The chemical problem at this site is how to cover a surface that mixes greasy side chains with hydroxyls, amides and charges. Burying nonpolar surface generally pays, but a polar group buried along with it loses its water and needs a partner in return. The target is a putative bacterial alcohol dehydrogenase, possibly just one domain of it, and the binder is a 66-residue, three-helix miniprotein. All structures and outcomes here come from computing and evaluating model interfaces, with nothing measured.

Target sequence: MNNFNLHTPTRILFGKGAIAGLREQIPHDARVLITYGGGSVKKTGVLDQVLDALKGMDVLEFGGIEPNPAYETLMNAVKLVREQKVTFLLAVGGGSVLDGTKFIAAAANYPENIDPWHILQTGGKEIKSAIPMGCVLTLPATGSESNAGAVISRKTTGDKQAFHSAHVQPVFAVLDPVYTYTLPPRQVANGVVDAFVHTVEQYVTKRLMPKFRTVSQKAFC

Starting binder: SDELMDEAFFTLVQVFFLAMKKGDQRAISEFAGQNAAFYYALNNDASDEALEQIISNLRRILRRLQ

Computed backbone of the complex, before any changes:
Amino acid sequence: MNNFNLHTPTRILFGKGAIAGLREQIPHDARVLITYGGGSVKKTGVLDQVLDALKGMDVLEFGGIEPNPAYETLMNAVKLVREQKVTFLLAVGGGSVLDGTKFIAAAANYPENIDPWHILQTGGKEIKSAIPMGCVLTLPATGSESNAGAVISRKTTGDKQAFHSAHVQPVFAVLDPVYTYTLPPRQVANGVVDAFVHTVEQYVTKRLMPKFRTVSQKAFC
Amino acid sequence: SDELMDEAFFTLVQVFFLAMKKGDQRAISEFAGQNAAFYYALNNDASDEALEQIISNLRRILRRLQ
Repeated sequence: MNNFNLHTPTRILFGKGAIAGLREQIPHDARVLITYGGGSVKKTGVLDQVLDALKGMDVLEFGGIEPNPAYETLMNAVKLVREQKVTFLLAVGGGSVLDGTKFIAAAANYPENIDPWHILQTGGKEIKSAIPMGCVLTLPATGSESNAGAVISRKTTGDKQAFHSAHVQPVFAVLDPVYTYTLPPRQVANGVVDAFVHTVEQYVTKRLMPKFRTVSQKAFC
Repeated sequence: SDELMDEAFFTLVQVFFLAMKKGDQRAISEFAGQNAAFYYALNNDASDEALEQIISNLRRILRRLQ
């Protein structure tokens, strides 16, 4: 497999051992908060590889982000970010960790006198800044690593809402396919199917629908 | 280019179905990386160089599956 670096709004570091490029993507004077989910990244050694790549940097950890990332859990991370003056976020995991981390990034810079759930109520329109973030993906993604959207659940109300802001788009994503070998085969397959379906939908939209829309506009005029 | 975009897409489709049919976990994971790169390329009008690299990687996966 040939490695490559794709430079766009989100820099993509792809291939076996791509984590070696991780440190260069983060300001060397950053205080980094590593976010992750249940514990599989510890058991598989992925977290150890991240910590080794960041050796000598100022690094903190926040685990326990749920598969449907919960506002209540994420607000504990927001508190930590504010108290410890974290300047960079690194999501290690799949789409749920990434979505949760996008919320943390926005909420930590949100006015302290406003309940950060307001981010979801306004669809992200009132976000003025966010803590910069990147990610190390351990699951096939649905495009979340390259877009600016996130879906957050609120357990106490049962609400599940989305927001979108360019401020929370990851600055880089590390995609090492070896990290997926330790996941349950069913979980990997389901994630890949979902991501592929999104790609098919986007291809149809980009390649077919613009021509159809243009013809309809001319005919209507 | 539209030609390279279409070639990348149809090669991606070939790799997806064959990797899933065989249940080859390594090929599925490698596919996922190329799928993410191609999804990004669609959204951001990636260069022909980027598309050629995606196609090359996909064809390498495909050769191993055949």

At the outset, the binder's first helix lies along the target's helical surface from Ala189 to Arg207. Its second helix runs between that surface and the target's N-terminal region, and its third meets the target's Met1, Asn2 and Phe4. Every substitution is in the binder, and each candidate is compared with the baseline, meaning the best design so far.

With D2N, in the first helix, the candidate is expected to bind about as well as the starting design. The binder's Asp2 forms a salt bridge with the target's Arg207, whereas neutral Asn only rests against it. That ion pair seems to be worth little, perhaps because water competes for both charges. The baseline stays.

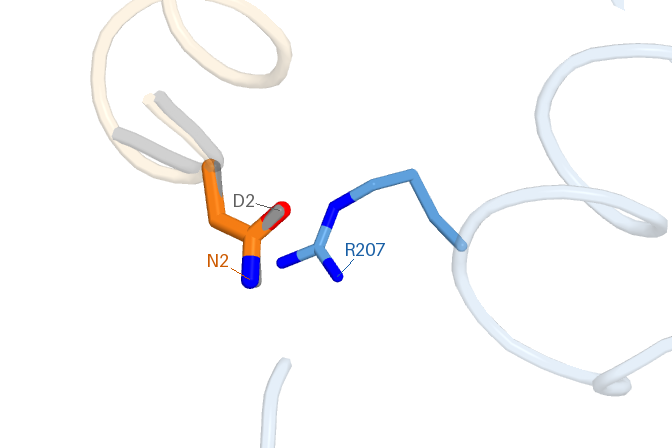
D2N beside the target's Arg207, with the old binder laid onto the new pose and, as in all close-ups, the old side chain gray, the new one orange and target residues blue. The close-ups each come from a single predicted structure, whose polar contacts are dashed; a bond that most other predictions lack is treated as absent in the text.

Y40F, in the second helix, also leaves predicted binding roughly unchanged. The binder's Tyr40 hydrogen-bonds to the target's Thr8 and touches Ile12 and Ser146. Phe lacks the hydroxyl and finds no lasting partner, and the binder settles in a different position, which makes this a poor test of the hydrogen bond alone. Tyr is retained.

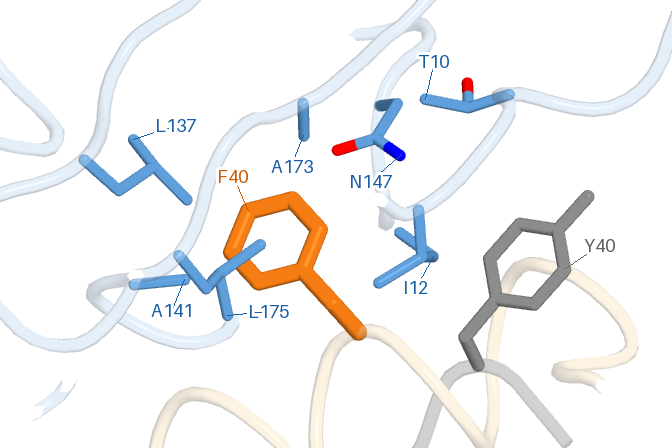
Y40F among target residues including Thr10, Ile12, Leu137 and Leu175.

The candidate carrying Q34I is expected to be a stronger binder. Gln34, on the binder's second helix, only grazes the target's Met1, Phe4 and Phe14, while Ile sits against the ring of Phe14. A branched hydrocarbon probably suits these nonpolar neighbors better than an amide that prefers water. Ile34 enters the baseline.

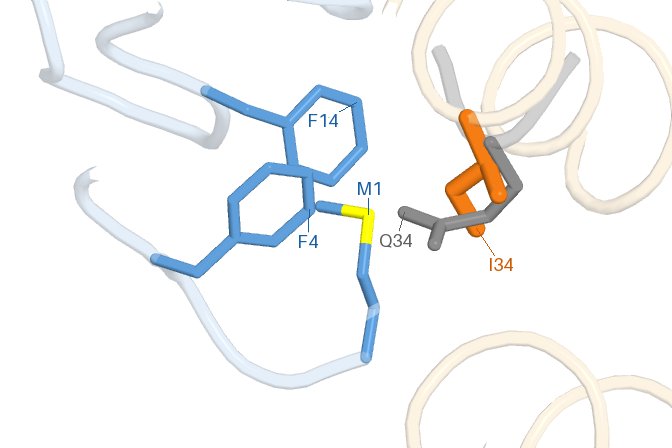
Q34I with the target's Met1, Phe4 and Phe14.

Pairing M20F with K21E in the first helix makes no clear difference to expected binding. Met20 brushes the target's Ala189 and Val193, and Phe engages both more fully, along with Val192. However, the binder's Phe16 loses its own contact with Val192, so the new ring may largely be trading one contact for another. Neither Lys nor Glu at binder position 21 engages the target, and the pair is dropped.

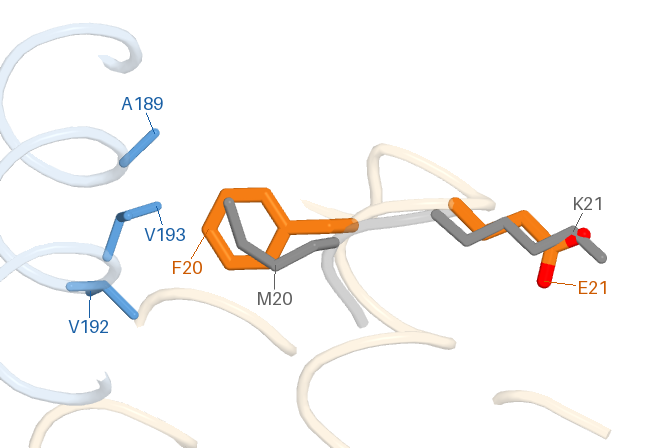
M20F and K21E, with the target's Ala189, Val192 and Val193.

G33M, in the second helix, gives what is expected to be a stronger binder. Gly has no side chain and hardly reaches the target's Phe14 and Leu175. Met contacts both, and extends to Thr138, Pro140, Asp176, Pro177 and Thr180, while the binder's Ala36 also meets Pro140. The likely explanation is that a flexible, nonpolar chain fills a hollow that Gly leaves empty. Met also favors a helix more than Gly does. This becomes the baseline.

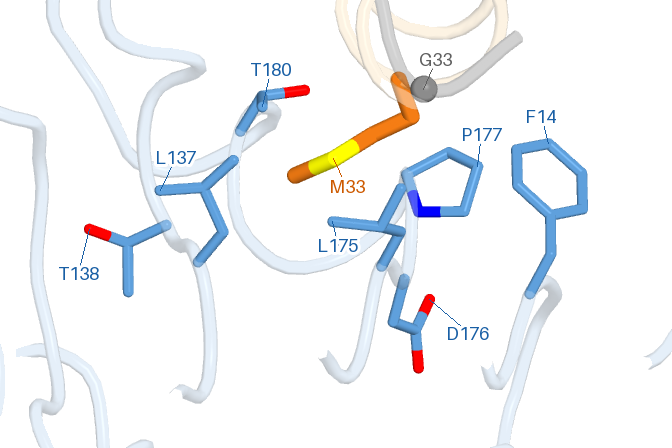
G33M amid the target's Phe14, Leu137, Thr138, Leu175, Asp176, Pro177 and Thr180.

For F9Q, in the first helix, the prediction is a binder of similar strength. Phe9 lies against the target's Val200 and Tyr203, and Gln keeps only Tyr203. The binder's Met5 picks up Tyr203 too, which may offset the loss. An aromatic ring looks optional here, but the baseline keeps it.

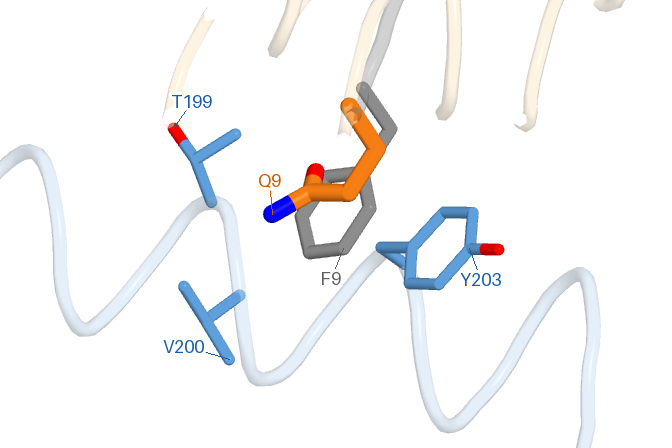
F9Q near the target's Thr199, Val200 and Tyr203.

Combining D6E and Y40D is expected to make a weaker binder. In the baseline model, the binder's Asp6 hydrogen-bonds to the target's Tyr203 and pairs with Lys211, and the longer Glu does neither. At binder position 40, Asp keeps Tyr's contact with the target's Ile12 and adds a hydrogen bond to Ser146, but places its negative charge close to Glu145. Repulsion there and the lost polar contacts in the first helix are both plausible causes, and they cannot be separated. Neither substitution is kept.

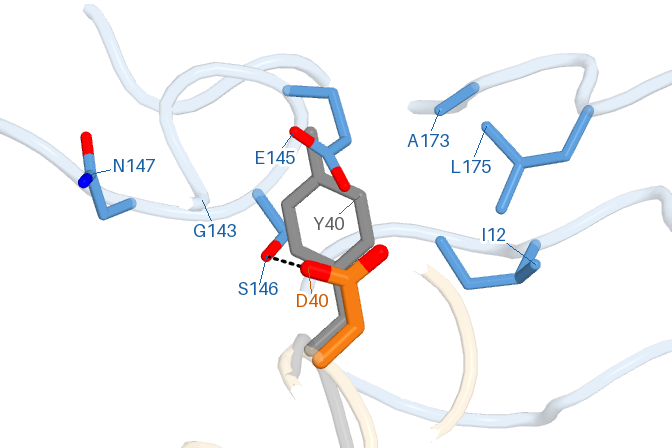
Y40D with target residues including Ile12, Glu145 and Ser146.

With M33R, the candidate is expected to be a much weaker binder. Arg holds none of Met's contacts around the target's Phe14, Leu175 and Pro177. The binder moves, and its Ile34 and Phe16 come away from the target's Phe14 and Val192, respectively. Presumably the bulky, charged guanidinium is too costly to bury in this mostly nonpolar hollow, even with the target's Asp176 nearby. Met33 stays.

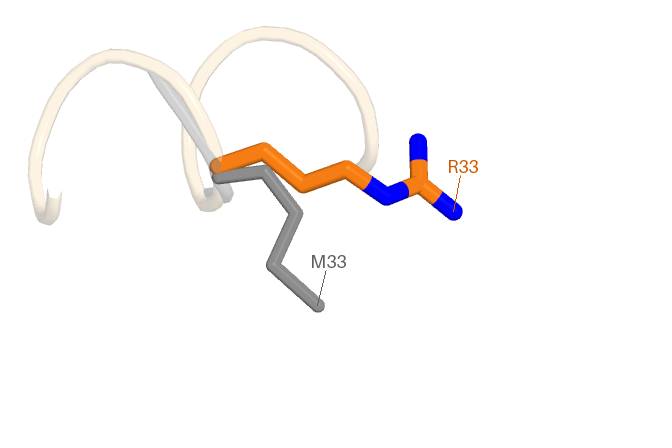
M33R with the old binder laid onto the new pose, where no target residue is near enough to be drawn.

Y39L, in the second helix, is expected to bind on a par with the baseline. Tyr39 touches the target's His198, Thr199 and Gln202, and the smaller Leu keeps His198 and Gln202. Elsewhere, the binder's Asn43 loses its hydrogen bond to the target's Gln202, while its Tyr40 gains one to the backbone of Thr8. These changes may roughly cancel, and Leu is not adopted.

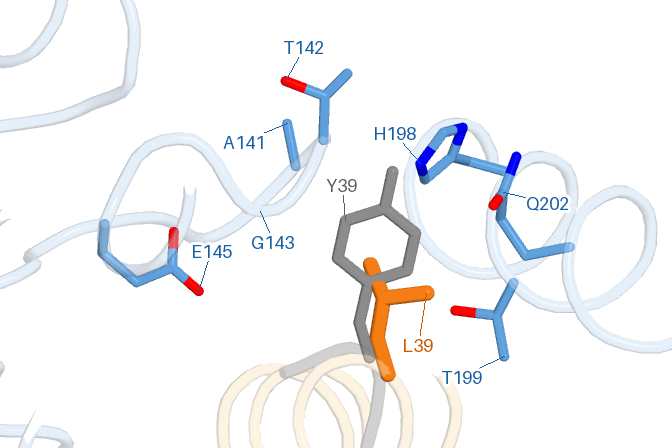
Y39L with target residues including His198, Thr199 and Gln202.

Y39Q is likewise predicted to be neither stronger nor weaker. Gln gives up Tyr's contacts with the target's His198 and Gln202, but stays against Thr199 and hydrogen-bonds to both it and the backbone of Ala195. Since aromatic, aliphatic and amide side chains fare alike, this position appears to accept either nonpolar contact or hydrogen bonding. The baseline retains Tyr39.

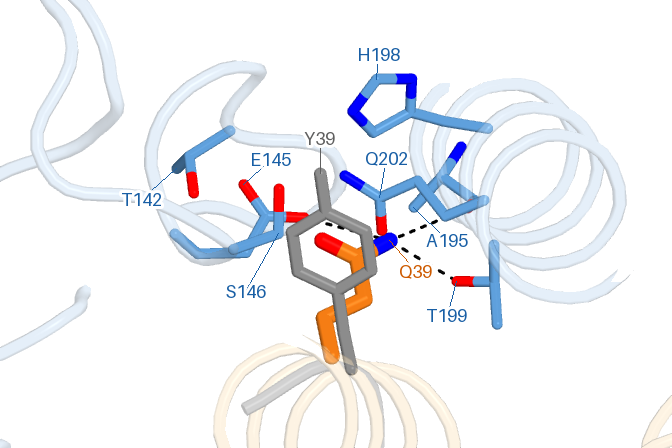
Y39Q with target residues including Ala195, His198, Thr199 and Gln202.

Y40I together with S47P is expected to yield a stronger binder. In the baseline, Tyr40 contacts just the target's Ile12, whereas Ile also meets Thr10, Glu145 and Ser146, without bringing a charge. In the loop after the binder's second helix, Ser47 has no regular partner, and Pro only skims the target's His7 and Thr8. The binder's Asn44 also gains a hydrogen bond to the target's Thr10 backbone. A snugger fit, a stiffer loop or both could be responsible, and the two substitutions go forward together.

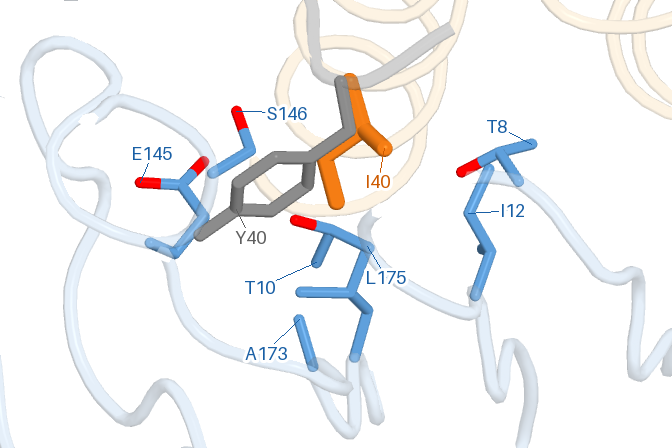
Y40I with target residues including Thr10, Ile12, Glu145 and Ser146.

Expected binding holds about level with I40Y plus E49D. The restored Tyr leaves the target's Glu145 but spreads over Leu6, Thr8 and Pro9, and hydrogen-bonds to the backbones of Thr8 and Thr10. Meanwhile, the binder's Asn44 loses its bond to Thr10. In the third helix, Asp49 gives up Glu's faint contact with the target's Leu6. Tyr evidently works in this setting too, which is a reason not to credit the earlier gain to Ile alone. The baseline keeps Ile40 and Glu49.

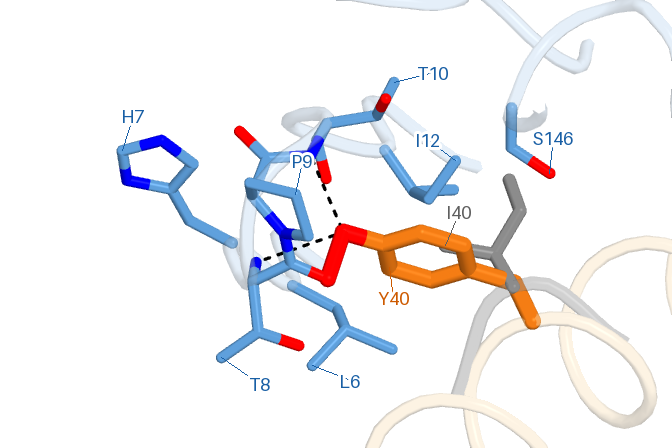
I40Y beside the target's Leu6 through Thr10, Ile12 and Ser146.

M33I is expected to produce a weaker binder. In the current baseline, Met33 reaches the target's Leu137, Thr138, Leu175, Asp176 and Pro177. Ile keeps the last three and adds Phe14 and Thr180, but misses Leu137 and Thr138. Both side chains are hydrophobic, so shape is the likelier issue, with the shorter, branched one failing to reach as far. Met is retained.

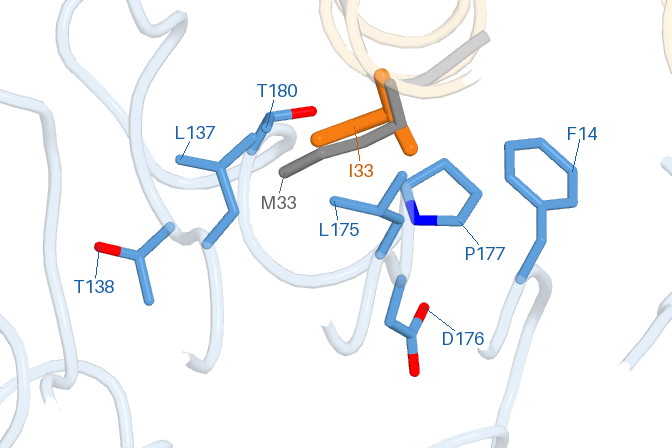
M33I amid target residues including Phe14, Leu137, Thr138, Leu175 and Pro177.

The candidate with N35I and A36H, both in the second helix, is expected to be a weaker binder. Ile35 exchanges Asn's hydrogen bond to the target's Thr199 for nonpolar contact with Ala195, Phe196 and Thr199. Ala36 touches only the target's Leu175, whereas His also reaches Leu137, Pro140 and Ala195 and hydrogen-bonds to Glu145 and the backbone of Ala141. The binder's Phe31 loses the target's Phe196. The added contacts do not explain the decline, though crowding or the lost Asn hydrogen bond might. Both substitutions are discarded.

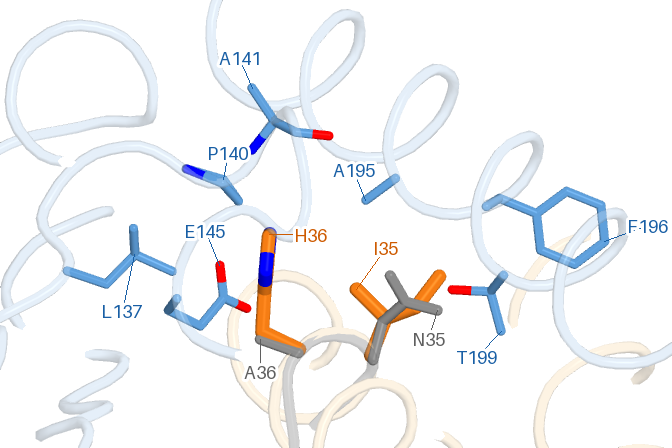
N35I and A36H with target residues including Pro140, Ala141, Glu145, Phe196 and Thr199.

Introducing L12D and V13L into the first helix is expected to give a far weaker binder. Leu12 and Val13 both rest on the target's Phe196. Leu13 still does, but Asp12 leaves the interface, and further along the helix the binder's Asp2 and Asp6 lose their bonds to the target's Arg207 and Tyr203. A carboxylate replacing hydrocarbon beside an aromatic ring is the natural suspect, although the larger residue at binder position 13 could contribute. The baseline is unchanged.

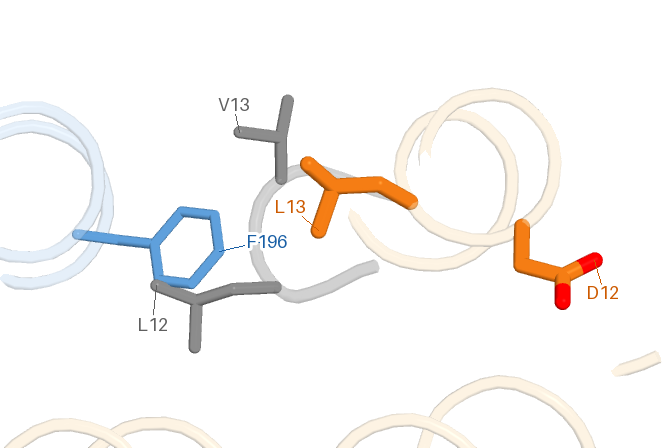
L12D and V13L by the target's Phe196, with the old binder laid onto the new pose.

M33L makes for a much weaker binder, according to the prediction. Leu touches the target's Leu175, Pro177 and Thr180, but loses Met's contacts with Leu137, Thr138 and Asp176. New contacts from the binder's Arg26 and Glu30 to the target's Tyr181 do not make up for it. As with Ile, branching probably fits this hollow poorly, so even a seemingly conservative swap can be expensive. Met33 remains.

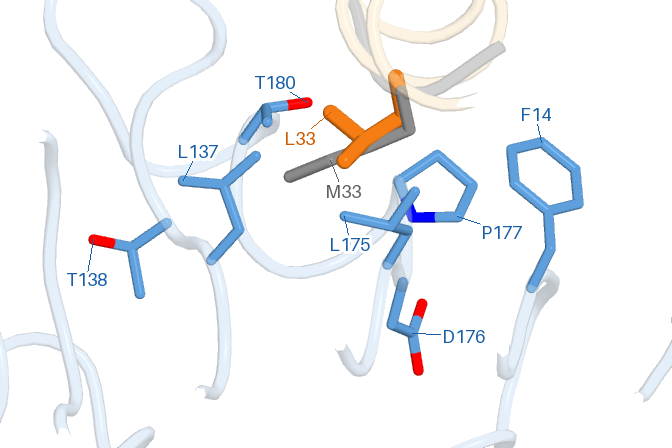
M33L amid target residues including Leu137, Thr138, Leu175, Pro177 and Thr180.

With D45E, in the loop after the second helix, the candidate should be about as strong a binder in the model. Asp45 forms a salt bridge with the target's Lys206, and Glu, despite having the same charge, settles on no partner. This looks like another dispensable ion pair. The baseline keeps Asp.

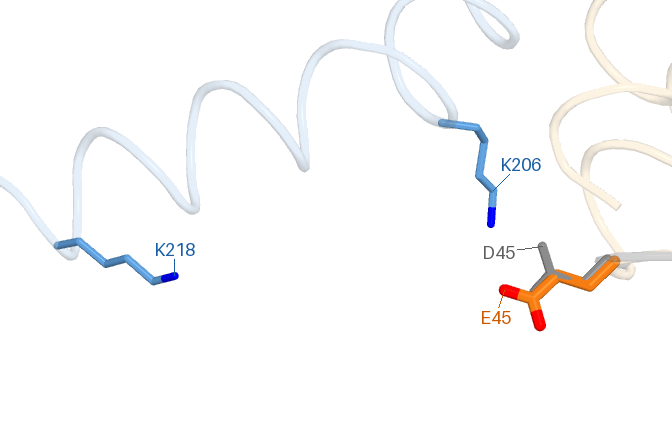
D45E near the target's Lys206 and Lys218.

N44L, at the end of the second helix, brings no appreciable change in expected binding. Asn44 lies against the target's Thr8 and Pro9 and hydrogen-bonds to Gln169 and the backbone of Thr10. Leu cannot make those bonds but sits against Pro9 and Thr10, and that nonpolar contact may compensate. Asn stays.

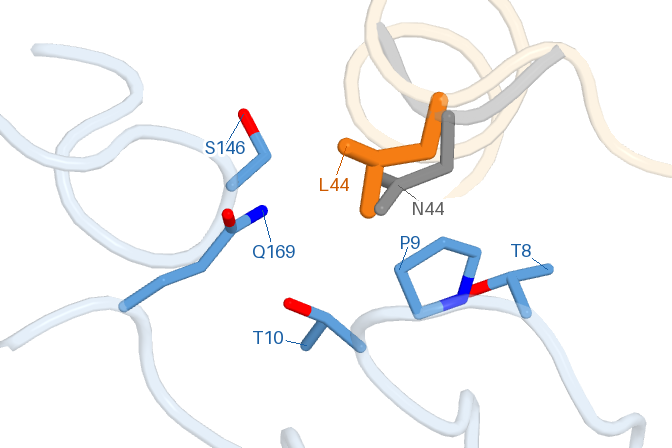
N44L with the target's Thr8, Pro9, Thr10, Ser146 and Gln169.

The best design overall carries G33M, Q34I, Y40I and S47P. It is expected to be a much stronger binder than the starting design, and its interface is predicted with confidence.

Final binder: SDELMDEAFFTLVQVFFLAMKKGDQRAISEFAMINAAFYIALNNDAPDEALEQIISNLRRILRRLQ

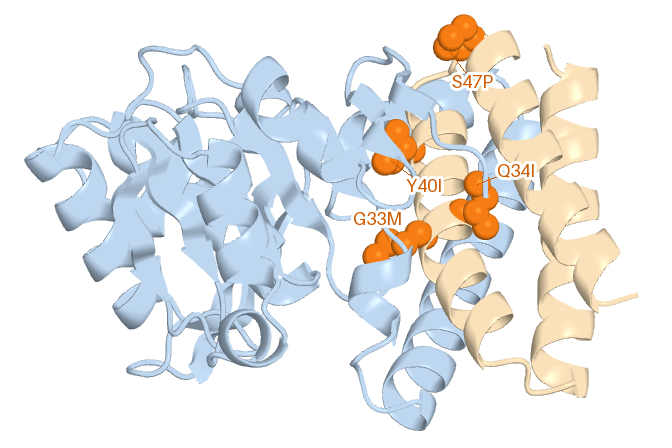
The final complex, with the target pale blue, the binder pale orange and the side chains that differ from the start as orange spheres.

The predictions favor a binder whose second helix fills the nonpolar surface around the target's Phe14, Leu137, Leu175 and Pro177. Binder position 33 is the most demanding of those explored: it prefers long, unbranched, uncharged Met over Gly, Ile, Leu or Arg. Next to it, position 34 favors hydrophobic Ile against the target's Phe14. The first helix is best left with Leu12 and Val13 covering the target's Phe196, supported by the binder's Phe16 and Phe31, though those two are never substituted.

Binder position 40 accommodates uncharged Ile or Tyr, with Pro47 in the following loop in both of the best-performing combinations. On evidence from paired substitutions only, the predictions argue against acids at binder positions 12 and 40, against lengthening Asp6, and against replacing Asn35 and Ala36 with bulkier residues. Binder positions 9, 39 and 44 tolerate both polar and nonpolar side chains, and the salt bridges from positions 2 and 45 can each be lost at little predicted cost. In these models, side chains that match the shape of the target's nonpolar patches matter more than simply accumulating contacts.